# Side-chain swaps in a minibinder for a gammaproteobacterial orphan protein

The target is an orphan protein from Gammaproteobacteria, possibly a single domain of it.

Target sequence: MNASQPLPDHQKLTVTYRVEPGCLGPQGIDYVDAFCAFAQEQVVDLDADFIHWNIIPRSNKTLAEMEYRVAKKQLTHDKADKYLQVFGKSLDEFEDHIMGESVALIERFFNR

Starting binder: MPSLKELAKIIMKKLKELLKKLQKKKNKSKKEKIAIIMIEAIIEDYEKEPDAKELAKSWFNLMRFIN

Co-folded model of the target and the binder:
């Protein structure tokens, strides 16, 4: 009997989370690159059997904070929800959880 | 010589046929469920904003994903 195995990388959901510098305080622009590198390290194993995390600064306010891709195809919110449902997750709960994690990561980053 | 527009028509027809075939399967693997999601996204994007080059790239990536 085979244990659960991670998906091949090209089948994984790439979740891009764009961090708004202002979320890091009035001097956030000075910290956002370092924070994203820190956060990337902290979440590398989170749901890693089907998710590839990409945590980057939000360079332009026209870019969405959350973006979802599979095999280089960008997914709408509805399709990302369907993807997550394959793994027993809902997109709304997933995004709510990410928001809570981001607050905790910010606190940890500045107290590290 | 098929034009890019004629290639797009062929690809769209094949995508819709593949979608119907996969949707009819009773026991779908995770890979097959993800393929359905990809196919739906490709069809919807093309119907909203036709771009034959983008469709051809999407088809190529889908074929590599499936095979």
């Amino acid at each position: 009997m085979n244990a659960s195995q991670p998906l091949p990388d090209h089948q994984k959901l790439t979740v891009t989370y764009r961090v708004e510098p202002g979320c890091l305080g009035p001097q956030g622009i000075d910290y956002v690159d370092a924070f994203c590198a820190f956060a990337q390290e902290q979440v590398v194993d989170l749901d890693a059997d089907f998710i590839h995390w990409n945590i980057i600064p939000r360079s332009n306010k026209t870019l969405a904070e959350m973006e979802y891709r599979v095999a280089k195809k960008q997914l709408t919110h509805d399709k990302a929800d369907k993807y997550l449902q394959v793994f027993g997750k809902s997109l709304d709960e997933f995004e709510d959880h990410i928001m809570g994690e981001s607050v905790a990561l910010i606190e940890r980053f500045f107290n590290r | 010589m098929p034009s890019l527009k004629e290639l797009a028509k062929i690809i769209m027809k094949k995508l819709k046929e593949l979608l119907k075939k996969l949707q009819k399967k009773k026991n779908k693997s995770k890979k097959e469920k993800i393929a359905i999601i990809m196919i739906e996204a490709i069809i919807e994007d093309y119907e909203k904003e036709p771009d034959a080059k983008e469709l051809a790239k999407s088809w190529f990536n889908l074929m590599r994903f499936i095979n």

Every structure and binding effect here is computed, and none is measured.

## Helix 2 and its flanking loops

The thing to know about the first swap, E44R, is that it sharply weakens the predicted interaction. In the starting design, our current lead, helix 2 residue E44 forms a salt bridge with the target's K79. Arginine cannot be placed reliably, probably because it turns that attraction into repulsion.

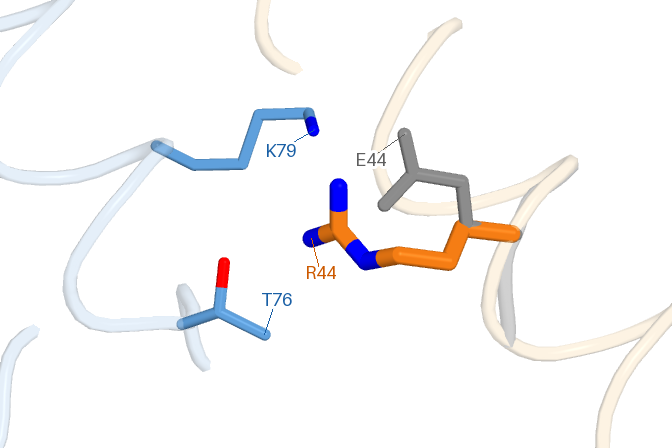
E44R laid onto the earlier pose near T76 and K79, with the old side chain gray, the new one orange and target residues blue. Here and below, any dashes link polar atoms that lie close in one sampled model; the text counts only contacts that most of the models share.

With E40F in place, the binder matches the current lead in predicted binding. E40 rests against the target's K79 and forms a salt bridge with its K82. Phenylalanine keeps only the K79 contact, so its broad ring may make up for the lost charge pair.

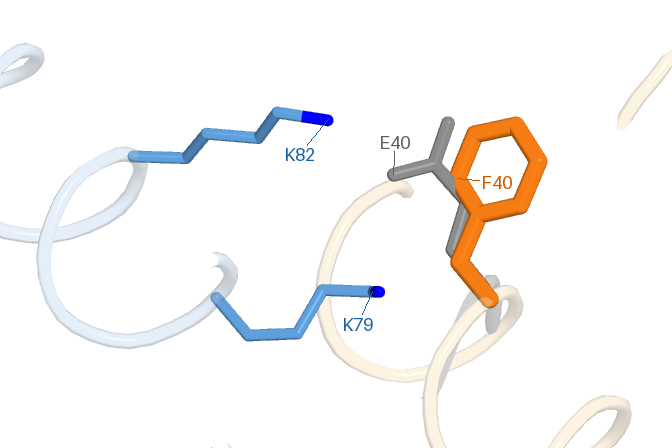
E40F beside target residues K79 and K82.

For I34L, predicted binding moves neither up nor down. I34 sits against the target's Y83, and leucine also reaches V86 and F87, while contacts shift around the binder's M38, R64 and F65. The extra contacts bring no net gain, and I34 stays.

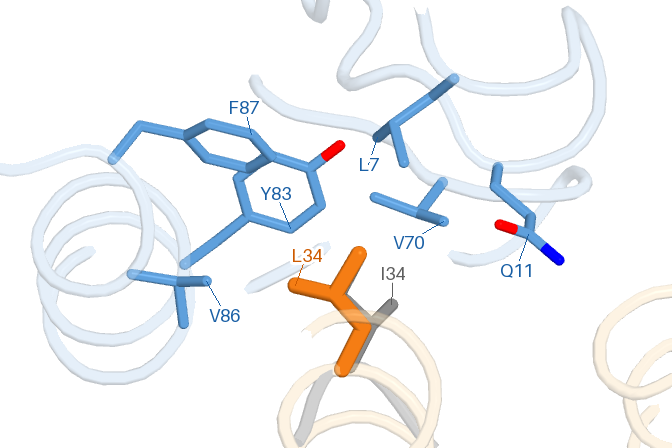
I34L among target residues L7, Q11, V70, Y83, V86 and F87.

The next step, N27I, leaves the predicted interaction alone. Neither side chain makes lasting contact with the target from this binder loop, which probably explains the indifference.

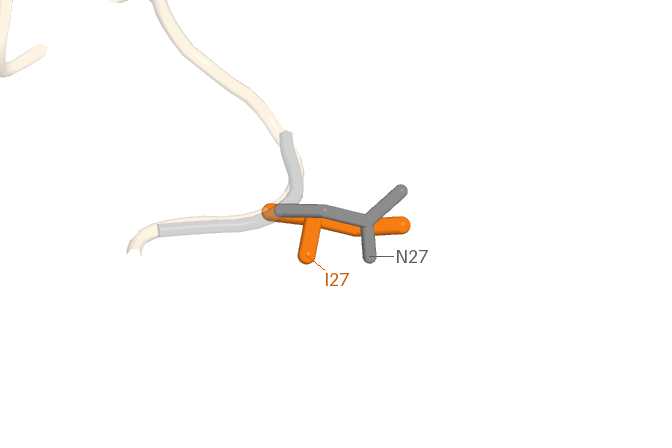
N27I, with no target residue near enough to show.

With E44Q in place, the binder is predicted to underperform the current lead, and its pose becomes uncertain. Glutamine has nearly the shape of glutamate but cannot form the salt bridge to the target's K79, suggesting that the charge itself matters.

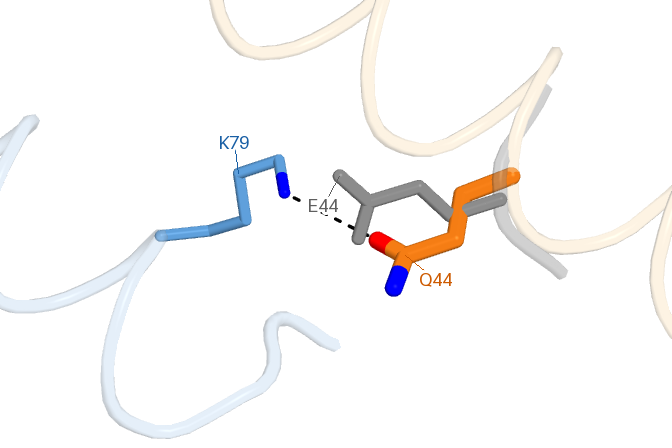
E44Q beside the target's K79.

For I37W, the predicted direction is steeply downward. The binder's I37 nestles among target residues L75, K79, K82 and Y83. Tryptophan yields no dependable pose, most likely because its double ring is too large for that space.

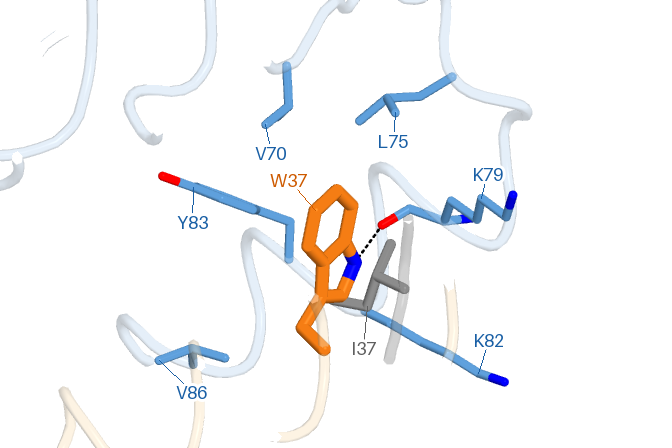
I37W among target residues V70, L75, K79, K82, Y83 and V86.

The thing to know about E49N is that predicted binding stays about the same. This binder loop position has no persistent target contact before or after, so its negative charge seems dispensable.

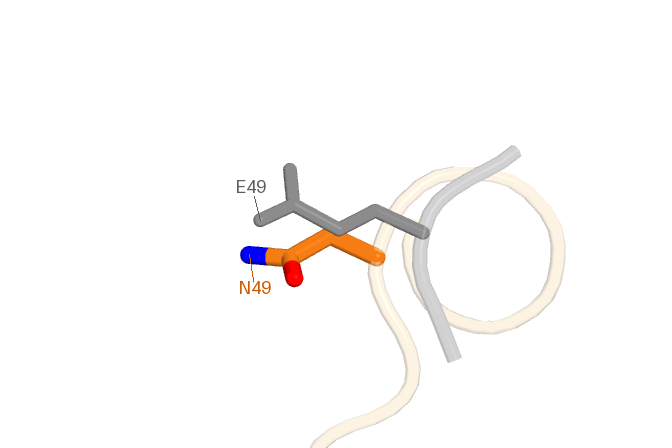
E49N, with no target residue within drawing range.

With E40R in place, the binder falls far behind the current lead in predicted binding. The glutamate's contacts with the target's K79 and K82 give way to an unresolved pose. Since neutral phenylalanine is tolerated, the likely trouble is a positive charge facing these lysines.

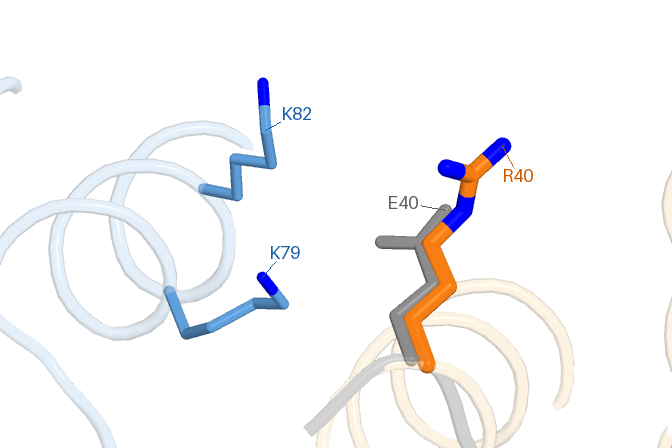
E40R next to the target's K79 and K82.

I34R sends predicted binding sharply downward. Isoleucine lies against the target's Y83, whereas arginine leaves the binder with no trustworthy placement. This largely nonpolar patch accepts leucine but probably makes burying a charge costly.

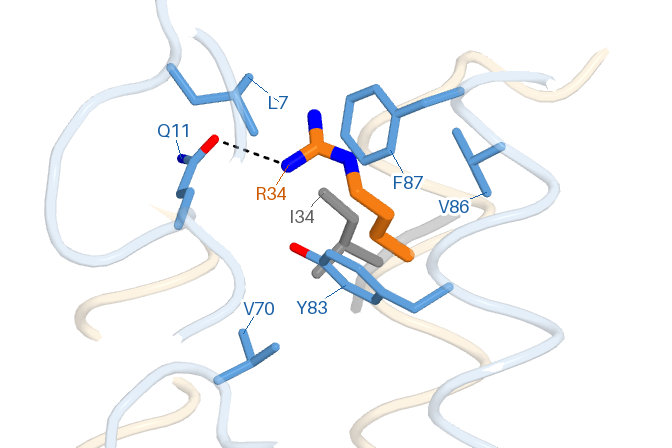
I34R surrounded by target residues L7, Q11, V70, Y83, V86 and F87.

## Around the target's K73

The next swap, S58R, greatly weakens the predicted interaction. S58, on the binder's helix 3, only grazes the target's K73, and no reliable pose emerges with arginine. A long, positive side chain may crowd or repel that lysine.

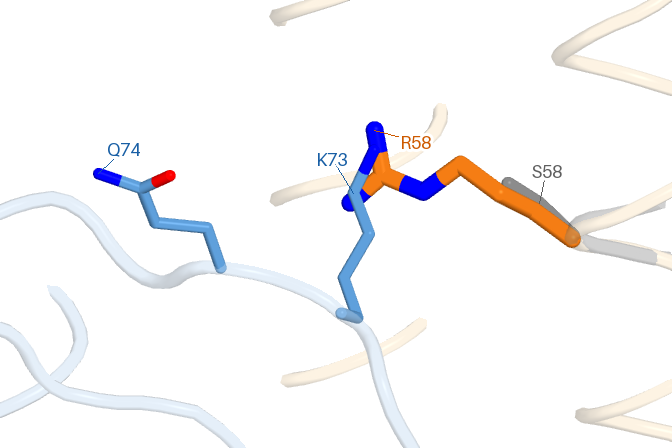
S58R laid onto the earlier pose near the target's K73 and Q74.

With D45Y in place, the binder underperforms the current lead in the prediction. D45, on helix 2, forms a salt bridge with the target's K73. With tyrosine the pose is uncertain, and either the lost charge or the added bulk could be responsible.

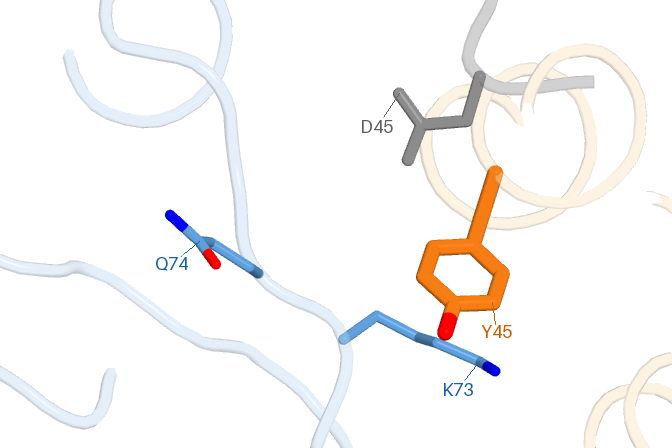
D45Y near target residues K73 and Q74.

## Along helices 2 and 3

For K33Q, the predicted direction is upward, and this design becomes the current lead. Lysine and glutamine both lean on the target's V86, so the contacts do not explain the gain. Shedding a positive charge near a lysine-rich surface may help.

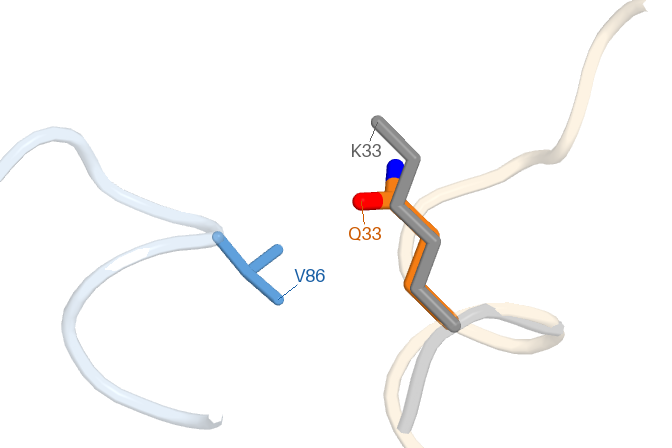
K33Q beside the target's V86.

The thing to know about E40S, made on the K33Q design, is that it weakens the predicted interaction. Serine loses the salt bridge to the target's K82 and only brushes K79. Together with E40F, this suggests that the bridge can be spared if the side chain is large enough to cover K79.

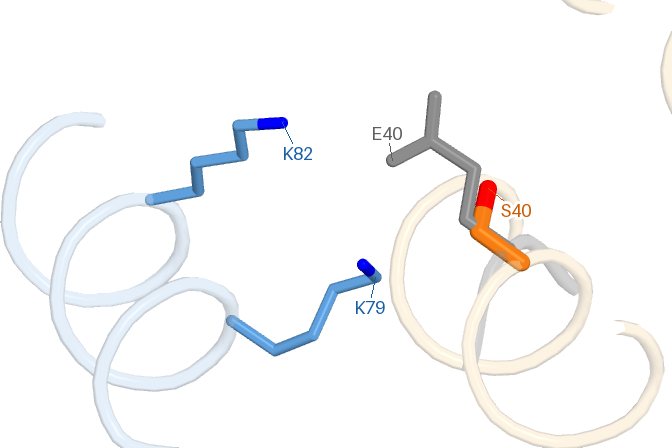
E40S facing target residues K79 and K82.

With N61G in place, the binder is predicted to match the current lead. Both residues make only glancing contact with the target's A71 from helix 3. The binder's I34 picks up the target's F87, and its F65 picks up V70, without net benefit. N61 stays.

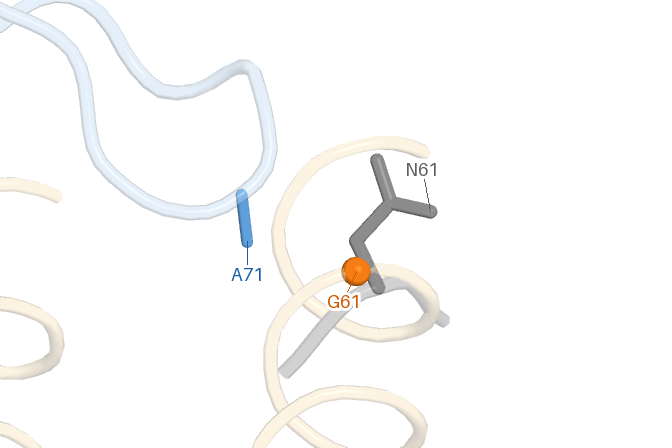
N61G near the target's A71.

For E44M, predicted binding goes down. In the current lead, E44 bridges to the target's K79, although it also lies near the like-charged D78. Methionine rests on the target's T76 instead, and contacts rearrange along helix 2. Every replacement tried here gives up the negative charge and fares worse, so the bridge appears to outweigh any repulsion from D78.

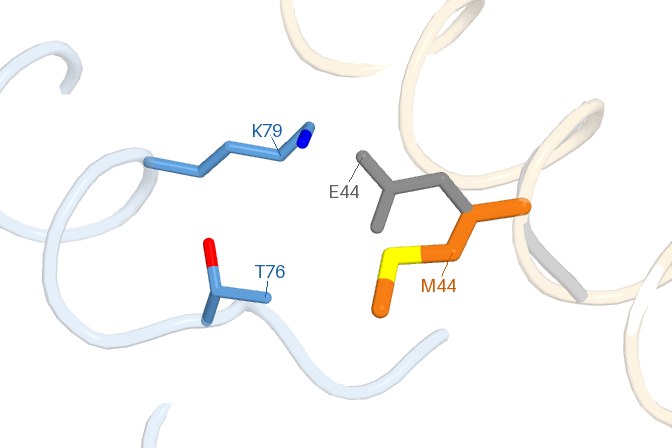
E44M near the target's T76 and K79, with the old binder laid onto the new pose.

## Helix 2 opposite the target's nonpolar side chains

The step to K30V strengthens the predicted interaction, and the current lead now carries K33Q/K30V. K30 lies against the target's V86 and F87, while valine meets L7 and V86. The binder's I34, I37 and M38 gain contacts with the target's Q11, L75 and A71 respectively, and its A41 loses K79. A compact nonpolar side chain plausibly suits this greasy patch better than lysine.

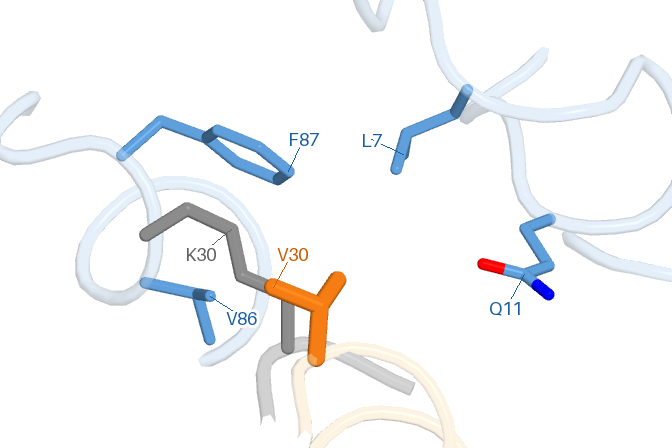
K30V among target residues L7, Q11, V86 and F87.

With M38I in place, the binder outperforms the current lead in predicted binding, and the swap is kept. Methionine touches the target's V70 and A71. Isoleucine keeps only V70, while the binder's N61 settles against the target's K72. The contacts give no clear reason for the gain, though a stiffer side chain may lose less freedom on binding.

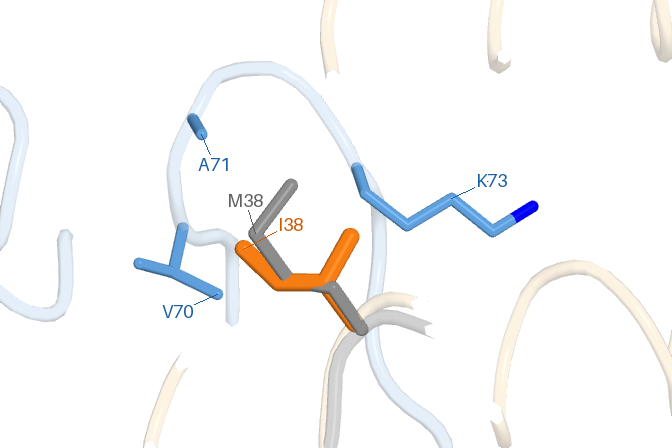
M38I near target residues V70, A71 and K73.

## The whole interface

The best design carries K30V/K33Q/M38I. It is predicted to bind far better than the starting design, and its interface is modelled with confidence.

Final binder: MPSLKELAKIIMKKLKELLKKLQKKKNKSVKEQIAIIIIEAIIEDYEKEPDAKELAKSWFNLMRFIN

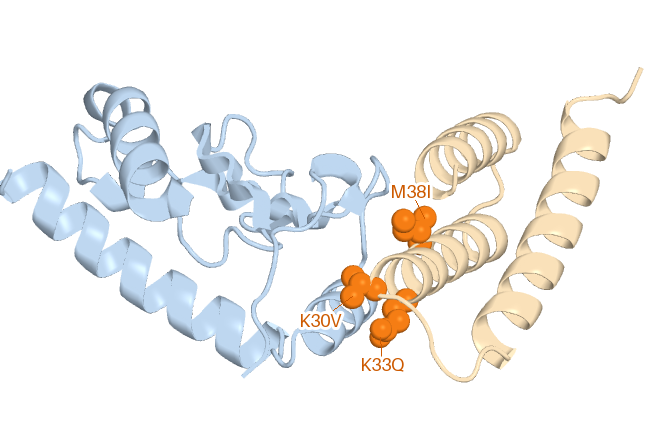
The final complex, with the target pale blue, the binder pale orange and the side chains that differ from the start as orange spheres.

The predictions favor a helix 2 that presents a nonpolar stretch followed by an acidic one. In the first, they favor valine at binder position 30, facing the target's L7, V86 and F87, and isoleucine or leucine at 34, against Y83. Isoleucine suits both 37, between L75 and Y83, and 38, against V70. At 33, beside V86, neutral glutamine is preferred to lysine.

In the acidic stretch, they favor keeping E44 paired with the target's K79 and D45 with its K73. Position 40 takes either glutamate, which bridges to K82, or phenylalanine, which still covers K79. The binder's K31, A41, I42 and F65 also touch the target but are untested, while loop positions 27 and 49 tolerate the swaps tried.

The changes to avoid, by these predictions, are arginine at binder positions 34, 40, 44 or 58, a side chain as bulky as tryptophan at 37 or as small as serine at 40, tyrosine at 45, and loss of the negative charge at 44.